# A minibinder against organic hydroperoxide resistance protein

The surface we are looking at belongs to the organic hydroperoxide resistance protein of Carnobacteriaceae. The binder covered two parts of it: a loop near the start of the chain, and a helical patch where nonpolar side chains lie among positively charged ones.

Here is the target: MKDRKPLFHAEIVNETGVNGQAFVKNGGLNVKLSSPLSDEDGTNPEELLGLSFSTCLNATIQSLLKARGKENESRVEVHVDYMREPSGIGFFFNVEAFAKIEGLSFEESKKIVEEAENRCPVSKLLAGSQTVSVTAVEQF

And here is the starting binder, 87 residues long: GEKELQEAVDELIIALDMNGNNLEKRVRNARSRKDAIELLKEWEELVEEVMAMIEKEGKDDPLFMKEYKEFKKALARIRAKIKELEQ

Computed backbone of the complex, before any changes:
Amino acid sequence: MKDRKPLFHAEIVNETGVNGQAFVKNGGLNVKLSSPLSDEDGTNPEELLGLSFSTCLNATIQSLLKARGKENESRVEVHVDYMREPSGIGFFFNVEAFAKIEGLSFEESKKIVEEAENRCPVSKLLAGSQTVSVTAVEQF
Amino acid sequence: GEKELQEAVDELIIALDMNGNNLEKRVRNARSRKDAIELLKEWEELVEEVMAMIEKEGKDDPLFMKEYKEFKKALARIRAKIKELEQ
Repeated sequence: MKDRKPLFHAEIVNETGVNGQAFVKNGGLNVKLSSPLSDEDGTNPEELLGLSFSTCLNATIQSLLKARGKENESRVEVHVDYMREPSGIGFFFNVEAFAKIEGLSFEESKKIVEEAENRCPVSKLLAGSQTVSVTAVEQF
Repeated sequence: GEKELQEAVDELIIALDMNGNNLEKRVRNARSRKDAIELLKEWEELVEEVMAMIEKEGKDDPLFMKEYKEFKKALARIRAKIKELEQ
């Protein structure tokens, strides 16, 4: 087995929990954080997860289209719900990703979106989760 | 085969699009100069492997050759950055 080195490395810091800030070391992104249950401005784990997943999935879709010689536009929406467990004890995220590709038949779109799901690194991290899904759509 | 080549080209396009737009950011984010060089050498190997597959099996396909030219440009930039860091 070959021992691979990283193709990209980032270190992200949070020292305040749900309120305050989180940042990428050595310059770059800095975000203000606030609880989704508070009226203060800021982002939260739900939004950050949705931003990460939508970016990764749509970037993968666009790369696959490019590989096929296509320039179709695409849009991904990720819906993240903060849920109570059915037992009433504990919490989880339910995550639904929806993808639309303009100018393709629905069957062609489904194929591209399925390929993207299998190759997107964020989707791979989430694979096996009972509360994550990816669906090709004709309309949102 | 041609299916394996398509998969390798797809994966490299995805990797370059997702992570490949700024060599300075990749170097800045690395833990050290040594780690930056190792990171860039991993990219160099990846790009070289896919280019070699196109050379062996994909020279007659205009789409593969279009991407080959872009990979060659990426490889040149990667190699130049490695050389800069090793000085």

All the structures and binding outcomes that follow were predicted by a model, not measured. Each round edited the running best and was compared with it.

## The target's loop and helical patch

Round 1 tried L39M, and the predicted effect was positive. On binder helix 3, leucine had rested against the target's Leu7 and Phe8, whereas methionine met Phe8 and His9. Its flexible, unbranched side chain may have followed this loop more easily. The edit was carried forward.

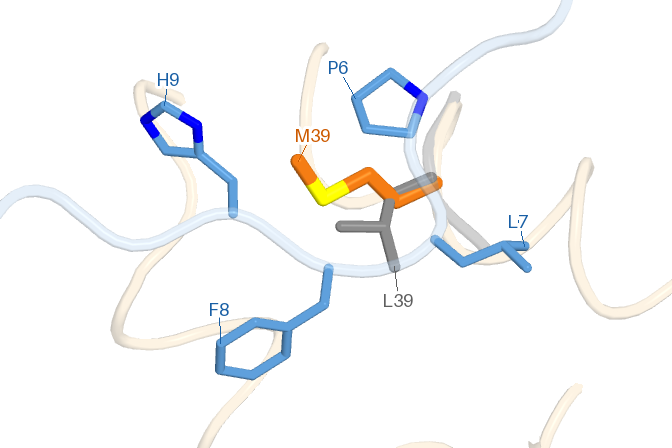
L39M beside target Pro6, Leu7, Phe8 and His9, with the old side chain gray, the new one orange and target residues blue. Here and below, any dashes link polar atoms that lie close in one sampled model; some don't hold up in repeat predictions, and the text doesn't count them.

Round 2, I14V/E38T, was expected to hurt badly. Ile14 on binder helix 1 had nestled among target Thr60, Ser63, Leu64 and Arg119, while the binder's Glu38 only grazed target Lys5. The variant could not be placed reliably. Valine may have underfilled the helical patch, though neither edit was tested alone.

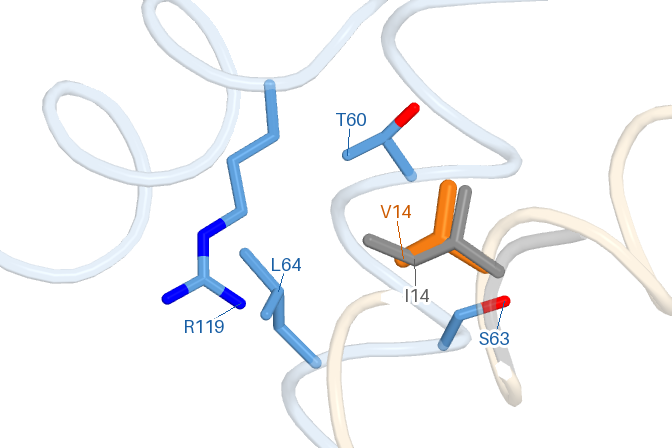
I14V laid onto the earlier design's pose, near target Thr60, Ser63, Leu64 and Arg119.

In round 3, Q6D/E42Q/E49D had a strongly negative predicted effect. The binder's Gln6 and Glu49 had been peripheral, but its Glu42 lay along target Arg4, Lys5 and Leu7, forming a salt bridge with Arg4. No dependable complex emerged, possibly because neutral glutamine cannot preserve that charge pair.

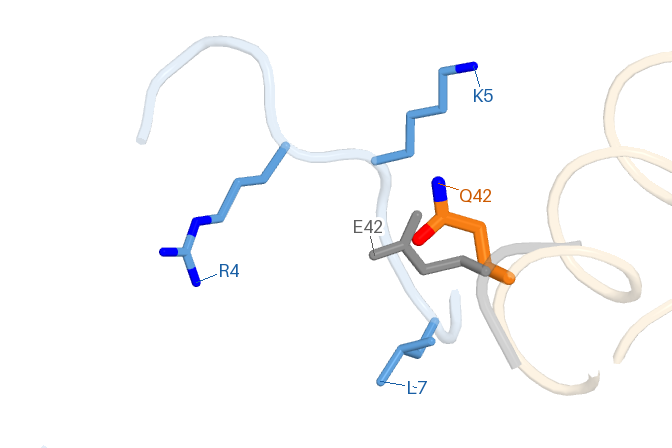
E42Q with target Arg4, Lys5 and Leu7.

## The rim around target Ala67 and Phe8

Round 4 brought I13N/N29Y/L63W, which was expected to hurt. The binder's Ile13 had covered target Ser63 and Ala67, while its Asn29 skimmed the region around target Phe8 and its Leu63 the edge of the helical patch. Lost nonpolar contact or added bulk could have mattered, but the new arrangement was uncertain.

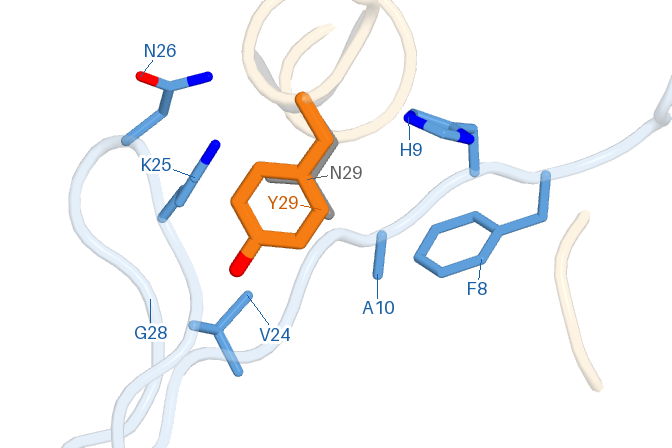
N29Y near target Phe8, His9, Ala10, Lys25 and Asn26.

Round 5 tested L63F alone, with a strongly negative predicted effect. This leucine on binder helix 4 had merely brushed target Ala67, Arg68 and Gly69, yet with phenylalanine the binder found no convincing position. Such light contacts do not explain so large a loss.

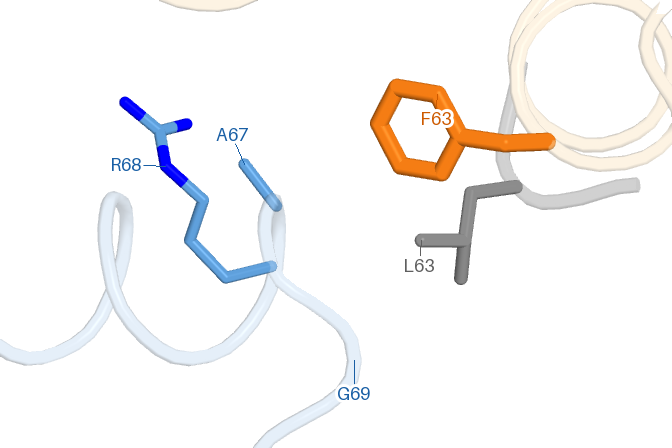
L63F beside target Ala67, Arg68 and Gly69.

For round 6, Q6E/I13F/R31Q was expected to hurt considerably. Besides altering the binder's outlying Gln6, it put a ring where Ile13 had met target Ser63 and Ala67. It also removed the binder's Arg31, a loop residue that touched target His9 and paired with target Glu11. Crowding or the lost salt bridge might explain why no reliable complex was modelled.

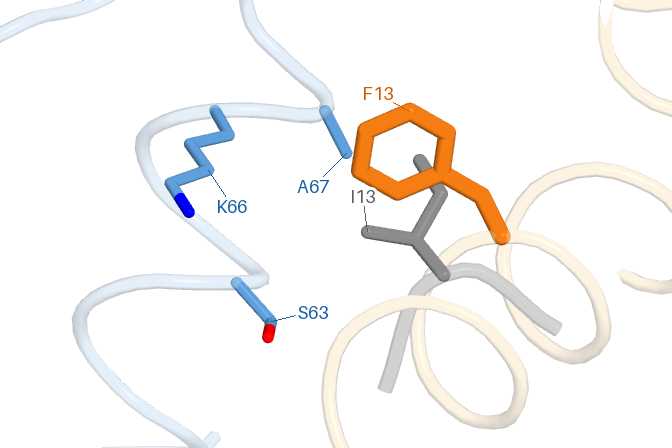
I13F with target Ser63, Lys66 and Ala67.

Round 7 was N19D, and the predicted effect was neutral. On binder helix 1, both asparagine and aspartate leaned against target Phe8, suggesting that their similar shape mattered more than charge. The running best kept asparagine.

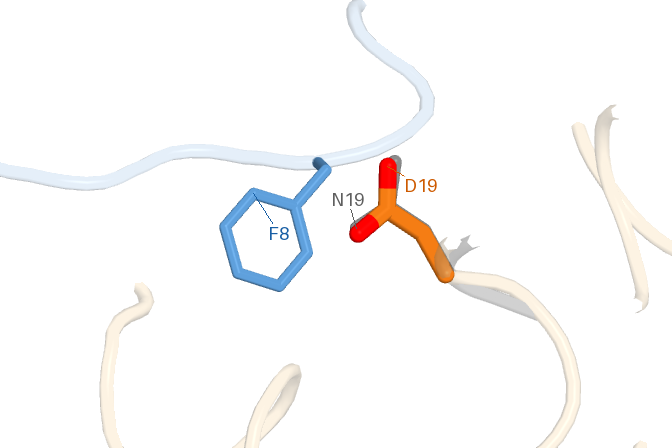
N19D next to target Phe8.

The predicted effect of round 8, I13F/R28N, was negative. Phenylalanine again replaced the isoleucine facing target Ser63 and Ala67, and asparagine replaced Arg28 on binder helix 2, which had hydrogen-bonded with target Asn26. With the binder's placement unresolved, either edit could have been responsible.

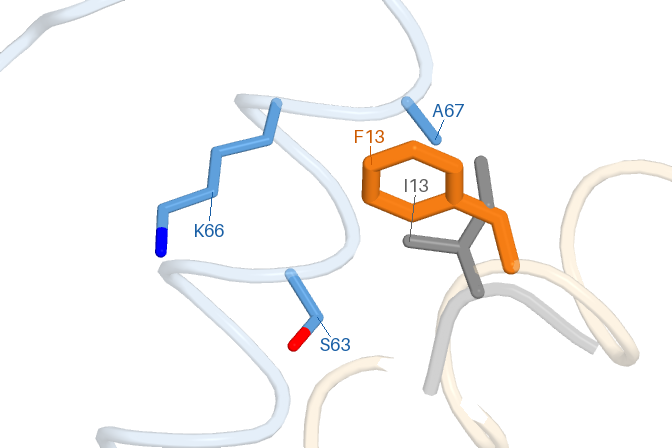
I13F alongside target Ser63, Lys66 and Ala67.

## The target's basic tail

Round 9 combined R28Y/E42P/E45L and was expected to hurt severely. On binder helix 3, Glu42 had paired with target Arg4, and Glu45 with target Lys2 and Arg4. Both charges disappeared, along with the arginine facing target Asn26, and no clear binding arrangement remained. Proline may also have disturbed the helix, since it cannot donate a backbone hydrogen bond.

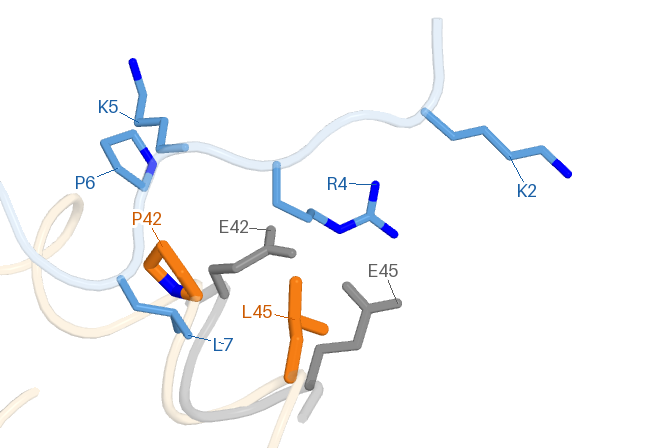
E42P/E45L near target Lys2, Arg4, Lys5 and Leu7.

## Along binder helix 1

In round 10, the predicted effect of Q6M/I14L was negative. The binder's Met6 made no lasting contact. Its Leu14 kept target Thr60 and Ser63 and reached Ala59, but lost Leu64 and Arg119. Although binder Leu46 gained contact with target Leu7, leucine's different branching may have suited the helical patch less well than isoleucine's.

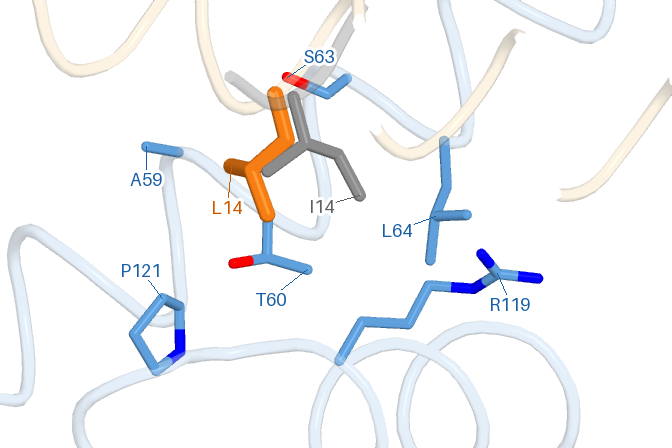
I14L among target Ala59, Thr60, Ser63, Leu64 and Arg119.

Round 11, I14N/R28Y/R31N, was expected to hurt greatly. It made the side chain facing target Leu64 polar and removed the binder arginines that engaged target Asn26 and Glu11. The modelled complex was unreliable. Burying an unpaired amide is costly, but that is only one possible cause here.

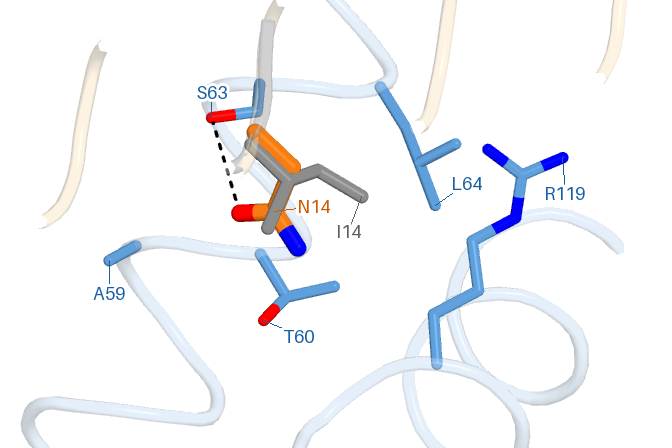
I14N with target Thr60, Ser63, Leu64 and Arg119.

With N19Y/L63M in round 12, the predicted effect was strongly negative. The binder's Asn19 had rested on target Phe8, and its Leu63 had lain lightly by target Ala67 through Gly69. Tyrosine might have crowded Phe8, but there was no trustworthy placement to show it.

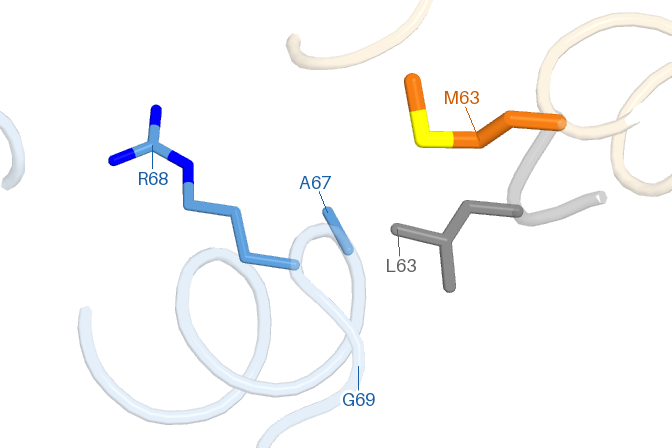
L63M beside target Ala67, Arg68 and Gly69.

Round 13 tried D10E/E11D/R26I, and the predicted effect was strongly positive. The binder's longer Glu10 kept the salt bridges to target Arg68 and Arg119, and its shorter Asp11 still paired with Arg119. On binder helix 2, Ile26 took over arginine's contact with target Phe8.

Elsewhere, binder Glu7 gained a backbone hydrogen bond to target Arg119, and binder Leu46 met target Leu7, while the binder's Ile14, Met18 and Arg28 gave up some contact. Better spacing of the acids, or a nonpolar partner for the aromatic ring, could explain the gain. All three edits entered the running best.

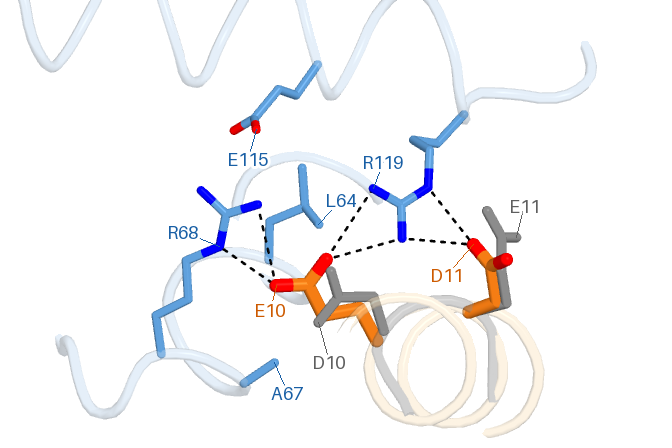
D10E/E11D facing target Leu64, Arg68 and Arg119.

## Around target Pro6, Ala67 and Arg68

Round 14, M39Y/E67H, was expected to help. The binder's Tyr39 kept methionine's contacts with target Pro6 and His9 but let go of Phe8. On binder helix 4, Glu67 had hardly reached target Lys66, whereas histidine settled against target Ala67 and hydrogen-bonded to its backbone. Binder Leu63 also engaged target Arg68 and Gly69, so this edge may have been seated more firmly. Both edits were kept, their separate contributions unknown.

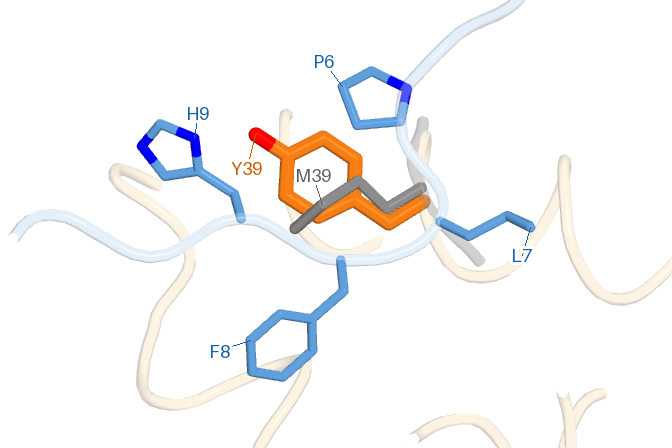
M39Y beside target Pro6, Leu7, Phe8 and His9.

In round 15, E10Y had a negative predicted effect. The binder's tyrosine spread across target Leu64, Ala67, Arg68, Glu115 and Arg119, but glutamate's salt bridges to the arginines were gone. Broader contact apparently could not replace complementary charge, and glutamate stayed.

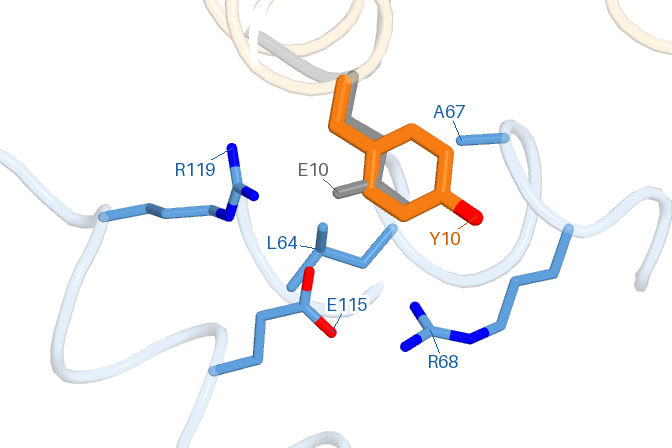
E10Y among target Leu64, Ala67, Arg68, Glu115 and Arg119.

Round 16 brought A30G/E38Y/H67M, which was expected to hurt badly. The binder's Gly30, like alanine, only grazed target Asn26, and its Tyr38 gained contact with target Lys5. Its Met67, however, lost histidine's hold on target Ala67. The missing hydrogen bond is a plausible cause, as is a binder loop loosened by glycine.

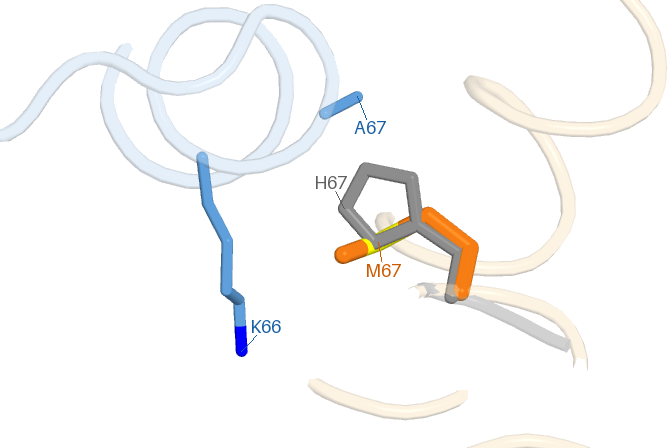
H67M near target Lys66 and Ala67.

Round 17, Q6E/Y39S, was expected to make little difference. The binder's Glu6 found no stable partner, while its Ser39 exchanged tyrosine's contacts for a hydrogen bond to the backbone of target Pro6. Gains and losses along that loop may have balanced, and the running best was unchanged.

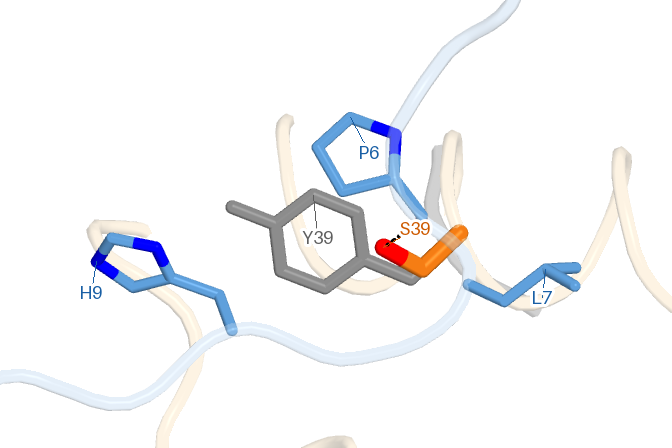
Y39S with target Pro6, Leu7 and His9.

## The whole interface

The best design overall came from round 14. It differed from the start by D10E/E11D/R26I/L39Y/E67H, with a strongly positive predicted effect.

Its sequence was: GEKELQEAVEDLIIALDMNGNNLEKIVRNARSRKDAIEYLKEWEELVEEVMAMIEKEGKDDPLFMKHYKEFKKALARIRAKIKELEQ

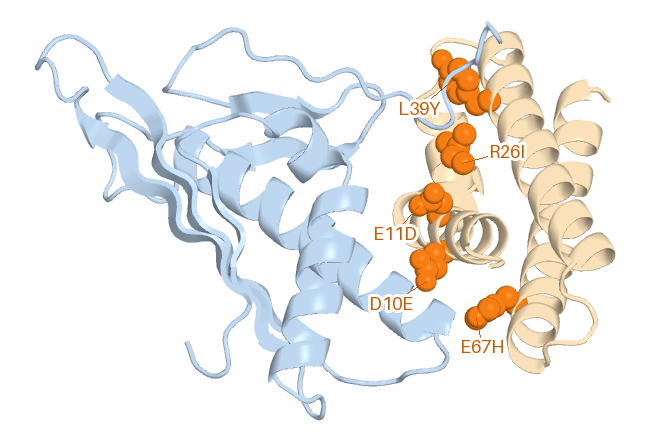
The whole final complex, target pale blue and binder pale orange, with side chains that differ from the start as orange spheres.

So what does this target want? At the helical patch, the predictions favored acids at binder positions 10 and 11, facing the target's arginines, beside isoleucines at 13 and 14. The binder's Asp17 engaged target Ser63 and Lys66 but was never varied. At the rim, the favored binder had leucine at 63 and a hydrogen-bonding histidine at 67.

Along the target's loop, the favored design set Ile26 and a compact residue at 19 against target Phe8, Arg31 against target Glu11, and the unvaried Trp43 against target Leu7. Its Glu42 and Glu45 met the basic tail. Binder position 39 looked permissive, accommodating either side-chain contact or a hydrogen bond to the target's backbone.

The clearest things to avoid were tyrosine at binder position 10 and phenylalanine at 63, each tested alone. More tentatively, because those edits came in groups, the predictions disfavored replacing the isoleucines at 13 and 14 or removing the acids that faced the target's tail.